Student: A serine at the start of a helix, the one phosphorylated in this protein family, sits in the middle of our site on the anti-sigma F factor antagonist from Thermoanaerobacteraceae. The binder is an antibody Fv.

Target: MGAKFSKKDSTLVVKIEGELDHHEAERVKRAIDEEYEKKSCKNMIFELKNLTFMDSSGIGVIIGRYKKVKNNGGKVAIVNANQHLKKVIEVSGLLRIIKCYNSLEEAIKDM

Starting design: VH: EVQLQQSGPELVKPGASVKISCKASGYDSEDHPINWMKQSPEKSLEWIGEILPILEKITDNQKFKAKATLTVDKSSSTAYMQLKSLTSEDSAVYYCARDGLVYWGQGTSVTVSS VL: DIVLTQSPASLAVSLGQRATISCRASESVKSGRNDRLQWYQQKPGQPPKVLIYAATKLESGVPARFSGSGSGTDFSLNIHPVEEDDIAMYFCQQGKQRPLTFGGGTKLEIK

Co-folded model of the target and the binder:
């Protein structure tokens, strides 16, 4: 089912559920960008609790949003990834630029 | 709507080098990992390696480590593959691809002849 | 390296009949909950085109007469009914681990 959005202060919380593959990636990144701009957000948190699968398409979605948010002076975080997704994130090298947290509350404190 | 445009065909002499470009277009396409493949006329496709542009992180197939060098130009969002010390065995079509090898460039033919 | 062995190397099938192509992996290609196996069609002078992803899922825009089956190490691509447009090379590919590897290919002809 793609992406769902909520906002906390100036942070857009992006819940991605199910699978983030090449089928979903193009649609999801457009939806994220529209919501981020529409709500004039600064920061972004990817909530991955219910994400069961992600490939290099998904890595691209996250990287693209990281670049856009950083150019806007904001911060990006990932929360609640399961153990499989944590491994995918680690192998991709994303941890060199994006912090992962075990809860939304912890990530929000750093925003 | 994702499009990968590769540089044109190359006819080169043994011992030379060639540099193939791959530029992704489409909405927000510059930061995805880019993969490179070789397809010789009588062989299956072989994966050469992958580069992640924002980090310039390379993961390569050990078989091609001495032959191929992967780079990016961040300012133009263009990925490059350089093949060096060319022999007739390097004659092939080379492809770039991204997103789990779903979006492919049109291919670049490299012909090595004396 | 995960070796993918396709069979047969070539296949001649009458129009309207079923073509079945096999791909066997030297070890499991399962990553998380999904088999990371794709099937491609390649016509002369063109790049490969994805037909099936995640072993069994039909790529958008691909006719329903293509289907994928199998899990773990044993996979099949089915084409039914076979049409003239299906004359091509077919490859399997695993995305579980680096180096990414391809099957040797199967040439489909109409007899």

How should I read the mutations?

Tutor: Every structure and every effect on binding here is computed, not measured. Each step is compared with the reference, the best design so far. Numbering is sequential along each chain, and residues without a heavy-chain or light-chain label belong to the target.

Student: What happens with heavy-chain G100R and Y103F, both in CDR-H3?

Tutor: The glycine backbone hydrogen-bonds to target Ser56, and the tyrosine grazes Glu26. Predicted affinity falls, so the start remains the reference. Arginine forms a salt bridge with Asp55, but the Ser56 bond disappears and phenylalanine finds no steady partner. The new bridge may not repay those losses.

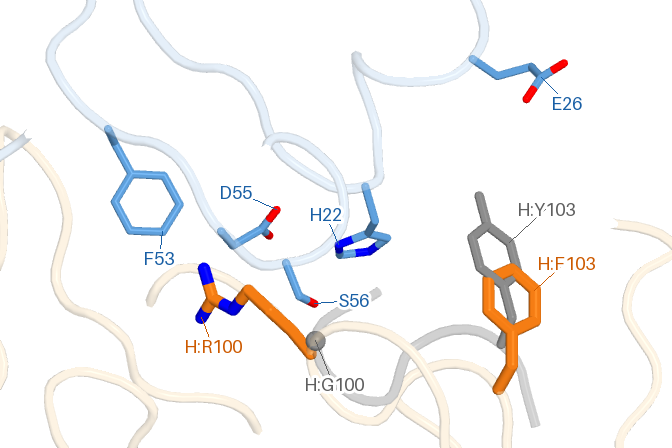
Heavy-chain G100R and Y103F near target Glu26, Asp55 and Ser56, with old side chains gray, new ones orange and target residues blue. Throughout, dashed lines are the polar contacts of just the one model drawn; the text counts only contacts that most of the models share.

Student: And heavy-chain L52H with R98S?

Tutor: The CDR-H2 leucine rests on target Ile63, while the CDR-H3 arginine pairs with Glu26, close to the like-charged Lys29. The predicted effect is negative, and neither is kept. Histidine still meets Ile63, but serine makes no lasting contact. Either the lost salt bridge or a polar ring against a hydrophobic residue could be responsible.

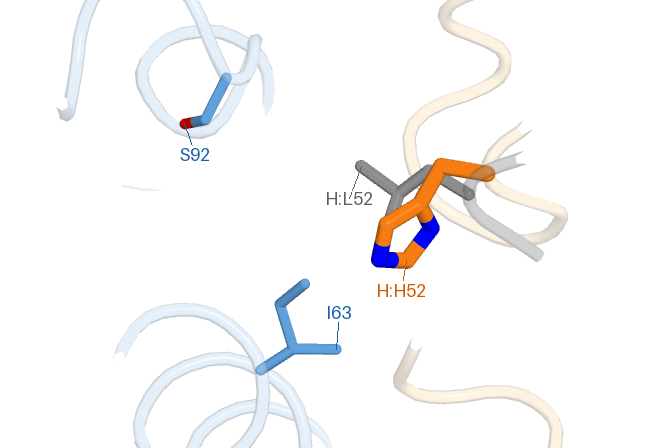
Heavy-chain L52H beside target Ile63 and Ser92.

Student: How about heavy-chain I54F with light-chain S60R?

Tutor: The CDR-H2 isoleucine lies against target Ile63 and Tyr66, and the CDR-L2 serine just brushes His23. Predicted affinity rises, making this the reference. Phenylalanine keeps both contacts and adds Lys67 and Ile97, whereas arginine still only brushes His23. The larger ring plausibly fills this mostly hydrophobic patch better, though the step doesn't separate the mutations.

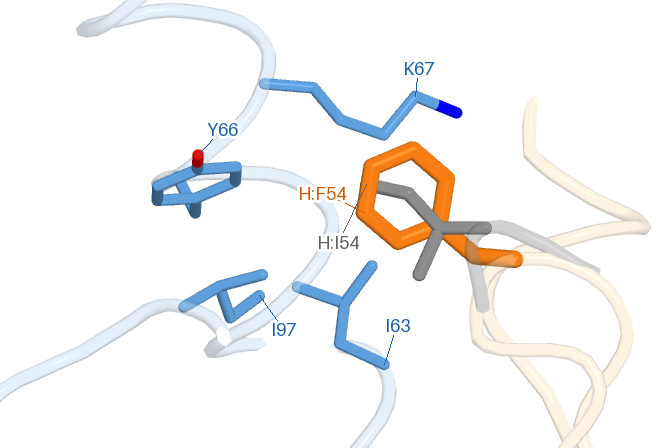
Heavy-chain I54F among target Ile63, Tyr66, Lys67 and Ile97.

Student: What do heavy-chain K57R and light-chain Y53V do?

Tutor: The CDR-H2 lysine hydrogen-bonds to the backbone of target Val91. The framework tyrosine leans on His22 and His23, hydrogen-bonding to the latter. This pair is expected to hurt and is dropped. Arginine preserves the Val91 bond and adds Ser92, but valine reaches only His22, so losing His23 seems the likelier cost.

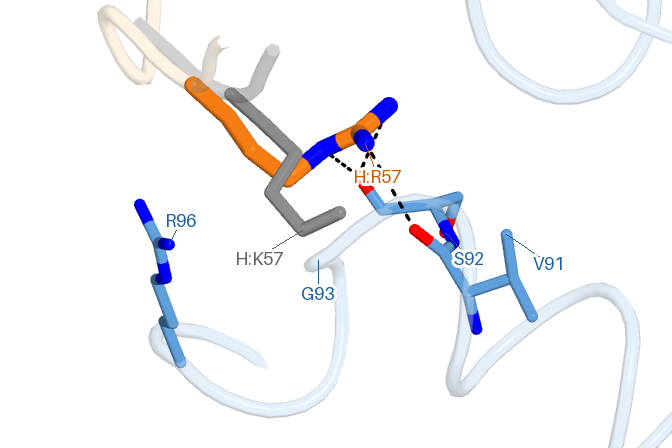
Heavy-chain K57R near target Val91, Ser92, Gly93 and Arg96.

Student: What about light-chain N34E and R36K, in CDR-L1?

Tutor: The asparagine hydrogen-bonds to target Glu19, and the arginine pairs with Glu19 while touching Phe53. Predicted affinity is much lower, so the reference stands. Lysine keeps Phe53 and bridges to Glu19 and Asp21, but glutamate lands near those same acids. Repulsion is a reasonable suspect.

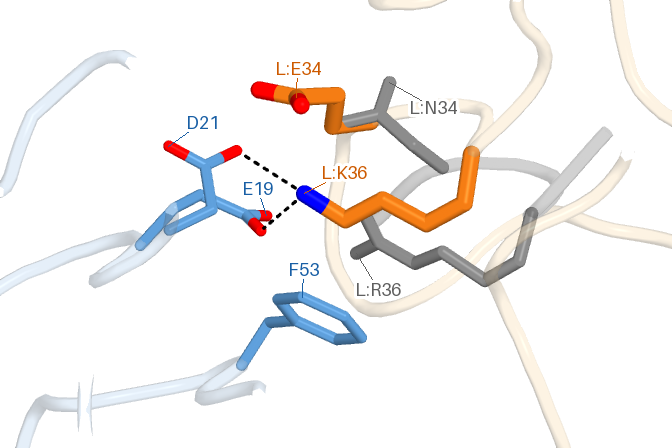
Light-chain N34E and R36K by target Glu19, Asp21 and Phe53.

Student: And heavy-chain G100P with light-chain S31R?

Tutor: In this reference the glycine only grazes target Ser56, while the CDR-L1 serine touches Phe53 and hydrogen-bonds to His84. The variant is more likely to bind, by the model, and becomes the reference. Proline lightly meets His22, Asp55, Ser56 and Ser57, and arginine rests on His84. Heavy-chain Asp99 gains a backbone hydrogen bond to Ser56, so proline may be steadying the loop.

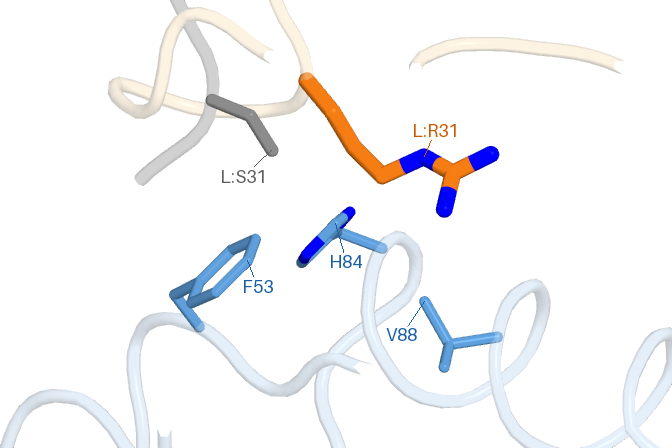
Light-chain S31R near target Phe53, His84 and Val88.

Student: How do light-chain G32L and R36K fare?

Tutor: This CDR-L1 glycine scarcely reaches target His84, and the arginine lies on Phe53. Predicted affinity falls sharply, and both are discarded. Leucine contacts Thr52, Phe53 and His84, and lysine retains Phe53, although light-chain Arg31 loses His84. These contacts don't explain so large a drop.

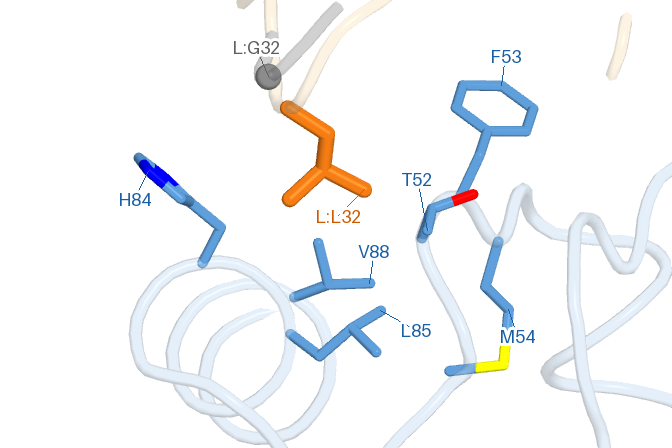
Light-chain G32L beside target Thr52, Phe53 and His84.

Student: What follows from heavy-chain L55E and light-chain Y53R?

Tutor: The CDR-H2 leucine sits against target Gly93 and Ile97, with a backbone hydrogen bond to Arg96. The tyrosine covers His22 and His23. The predicted effect is strongly negative, so neither stays. The antibody adopts a different pose, with glutamate pairing with Arg96 and arginine hardly reaching His23. One salt bridge apparently cannot replace packing at two patches.

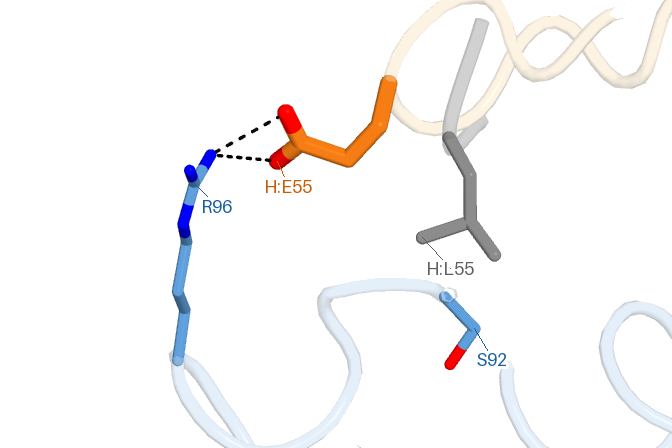
Heavy-chain L55E near target Ser92 and Arg96, with the old binder overlaid on the new pose.

Student: And light-chain R36K with E59F?

Tutor: The arginine touches target Phe53, and the CDR-L2 glutamate hydrogen-bonds to His22 and His23. By the model, this design is far less likely to bind, and it is set aside. The pose shifts, lysine meets Glu19, Asp21 and His23, and phenylalanine has no stable contact. Losing the histidine bonds probably matters, though the lysine has now appeared in three large declines.

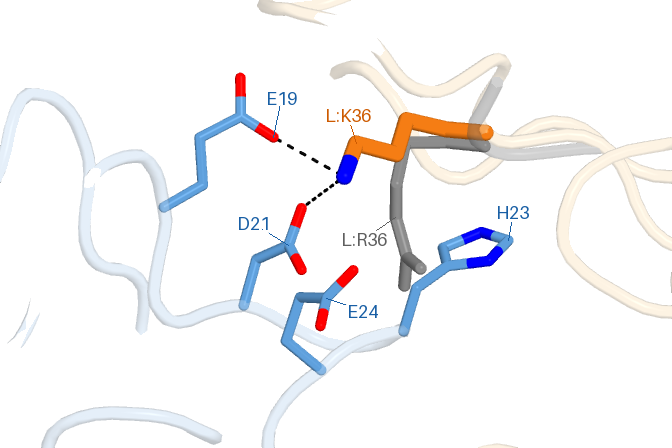
Light-chain R36K near target Glu19, Asp21 and His23, with the old binder overlaid on the new pose.

Student: What about heavy-chain D31W and D99T?

Tutor: The first aspartate, in CDR-H1, touches target Gly60 and Ile63 and pairs with Lys67. The second, in CDR-H3, holds Ser56 through backbone and side chain. The mutations are expected to hurt greatly and are not kept. In a shifted pose, tryptophan reaches Ile63, Gly93, Leu94 and Ile97, while threonine retains only the backbone bond. Added bulk seems a poor trade for those polar contacts.

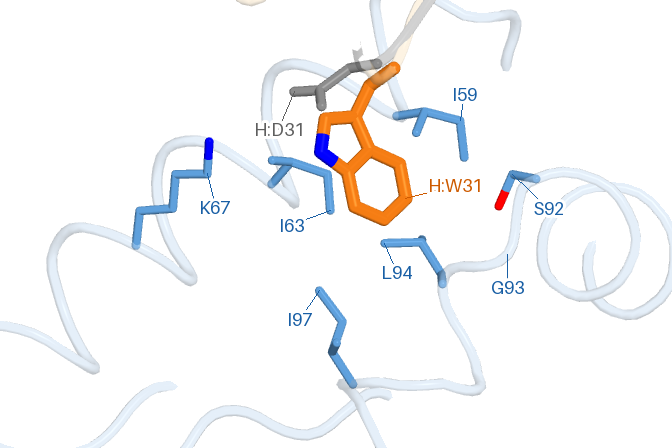
Heavy-chain D31W among target Ile63, Lys67, Leu94 and Ile97, with the old binder overlaid on the new pose.

Student: And heavy-chain D31E with L52I?

Tutor: Both original residues touch target Ile63, and the aspartate also meets Gly60 and Lys67. Predicted affinity is lower, leaving the reference unchanged. Glutamate now pairs with Lys29 and Arg65, and isoleucine moves to Ser92. Both leave Ile63, suggesting that length and branching matter even when the chemistry is conserved.

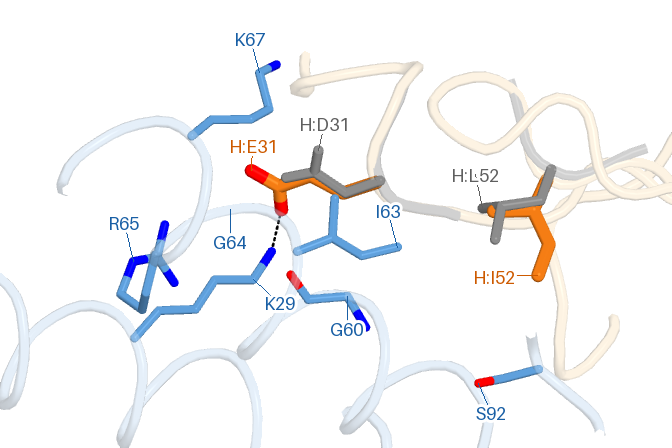
Heavy-chain D31E and L52I with target Lys29, Ile63, Arg65, Lys67 and Ser92.

Student: What do heavy-chain L55Q and light-chain E59F bring?

Tutor: The leucine contacts target Gly93, Arg96 and Ile97, and the glutamate bonds to His22 and His23. Predicted affinity falls steeply, so both are dropped. Glutamine bonds to the Ser92 backbone, phenylalanine lacks a steady partner, and heavy-chain Lys57 loses Val91 as the pose shifts. Again, two anchors seem to be loosened together.

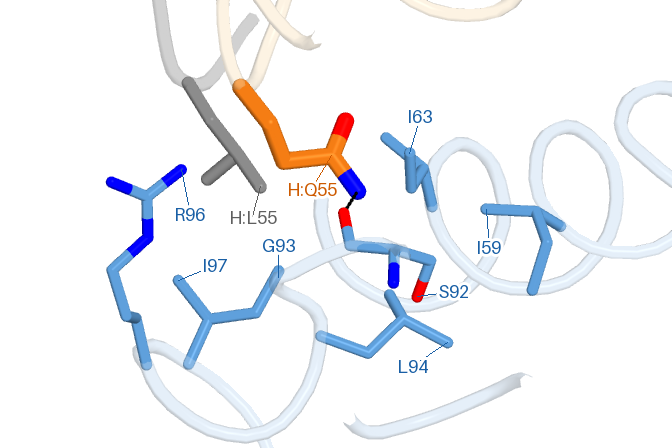
Heavy-chain L55Q near target Ser92, Gly93, Arg96 and Ile97.

Student: How about heavy-chain E56D with light-chain R31S?

Tutor: The CDR-H2 glutamate has no steady contact, and the arginine rests on target His84. The predicted effect is positive, giving a new reference. Aspartate grazes Arg96, and the restored serine hydrogen-bonds to His84. That bond may explain the gain, and it hints that the earlier benefit came from heavy-chain G100P, though none of these mutations appears alone.

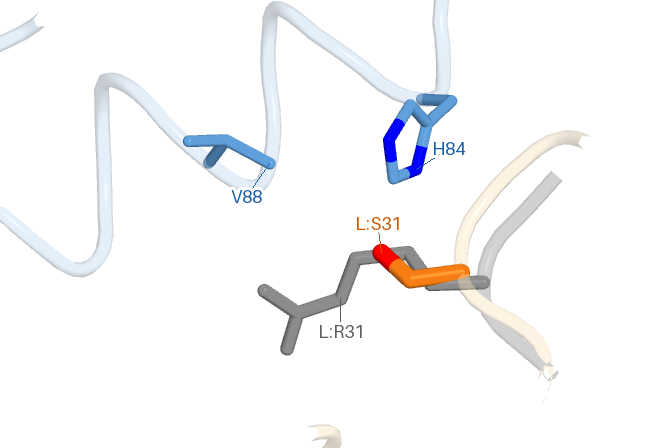
Light-chain R31S beside target His84 and Val88.

Student: What happens with heavy-chain K57M and light-chain K57F?

Tutor: The heavy-chain lysine bonds to the target Val91 backbone and lies along Ser92, Gly93 and Arg96. The light-chain lysine, in CDR-L2, pairs with Glu19. The variant is less likely to bind, by the model, and is not kept. Methionine preserves the packing without the bond, and phenylalanine loses the salt bridge, so the charged tips probably contribute.

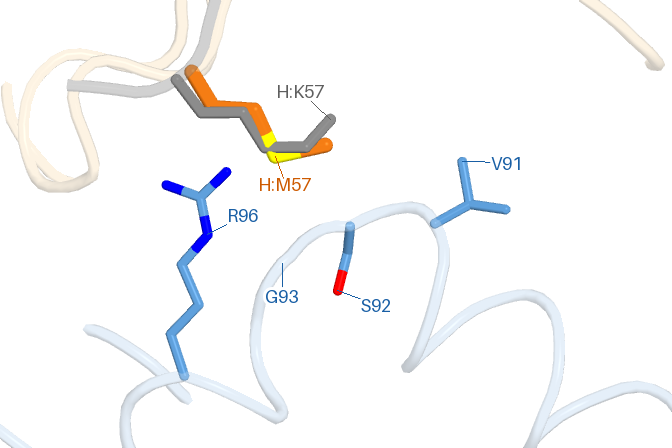
Heavy-chain K57M near target Val91, Ser92, Gly93 and Arg96.

Student: And heavy-chain D31S with L52E?

Tutor: The aspartate meets target Gly60, Ile63 and Lys67, and the leucine rests on Ile63. Predicted affinity falls, and the reference holds. Serine keeps the packing but loses the Lys67 salt bridge, while glutamate hardly touches Ile63. Charge is seemingly removed where it helps and added where a hydrocarbon fits better.

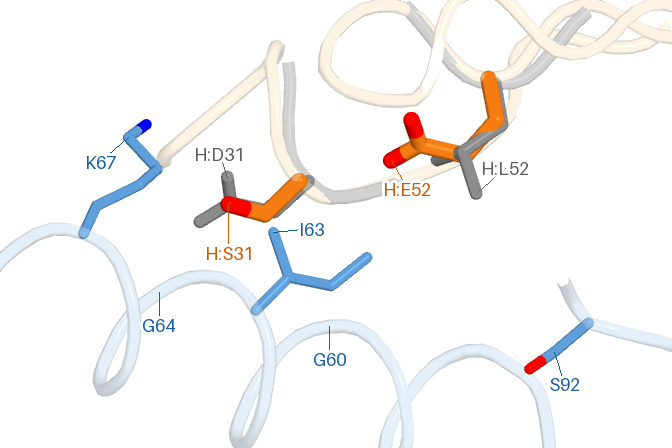
Heavy-chain D31S and L52E by target Gly60, Ile63 and Lys67.

Student: Which design is best overall?

Tutor: The one carrying heavy-chain I54F, E56D and G100P with light-chain S60R. Its predicted affinity is much higher than the start's, and its interface is modelled with confidence.

Final design: VH: EVQLQQSGPELVKPGASVKISCKASGYDSEDHPINWMKQSPEKSLEWIGEILPFLDKITDNQKFKAKATLTVDKSSSTAYMQLKSLTSEDSAVYYCARDPLVYWGQGTSVTVSS VL: DIVLTQSPASLAVSLGQRATISCRASESVKSGRNDRLQWYQQKPGQPPKVLIYAATKLERGVPARFSGSGSGTDFSLNIHPVEEDDIAMYFCQQGKQRPLTFGGGTKLEIK

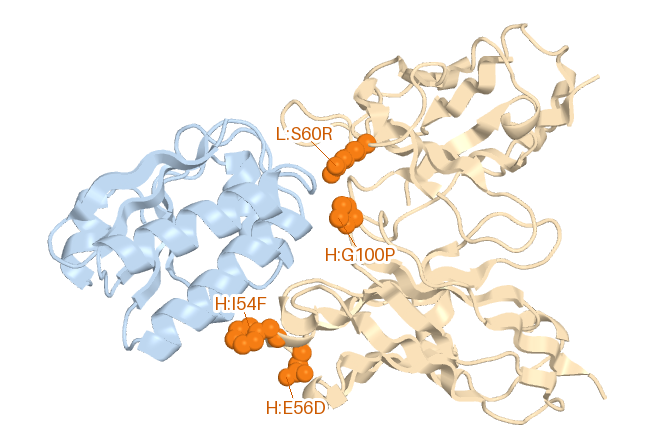
The whole final complex, with the target pale blue, the binder pale orange and side chains that differ from the start as orange spheres.

Student: So what does this target want from a binder?

Tutor: The predictions favor hydrophobic side chains over target Ile63, Tyr66, Gly93 and Ile97, supplied by heavy-chain Leu52, Phe54 and Leu55. Around them, they favor well-placed polar partners: heavy-chain Asp28 for Lys29, heavy-chain Glu30 and Asp31 for Lys67, and heavy-chain Lys57 for the Val91 backbone. Target Ser56 is held by heavy-chain Asp99, with a proline next to it.

Across the site, they favor light-chain Tyr53 and Glu59 at target His22 and His23, light-chain Ser31 at His84, light-chain Arg36 on Phe53, and light-chain Lys57 at Glu19.

Because the mutations come in pairs, each preference is an inference. Still, the predictions argue against polar replacements for the CDR-H2 leucines, an acid beside target Glu19 and Asp21, and bulky side chains that cost a hydrogen bond or salt bridge.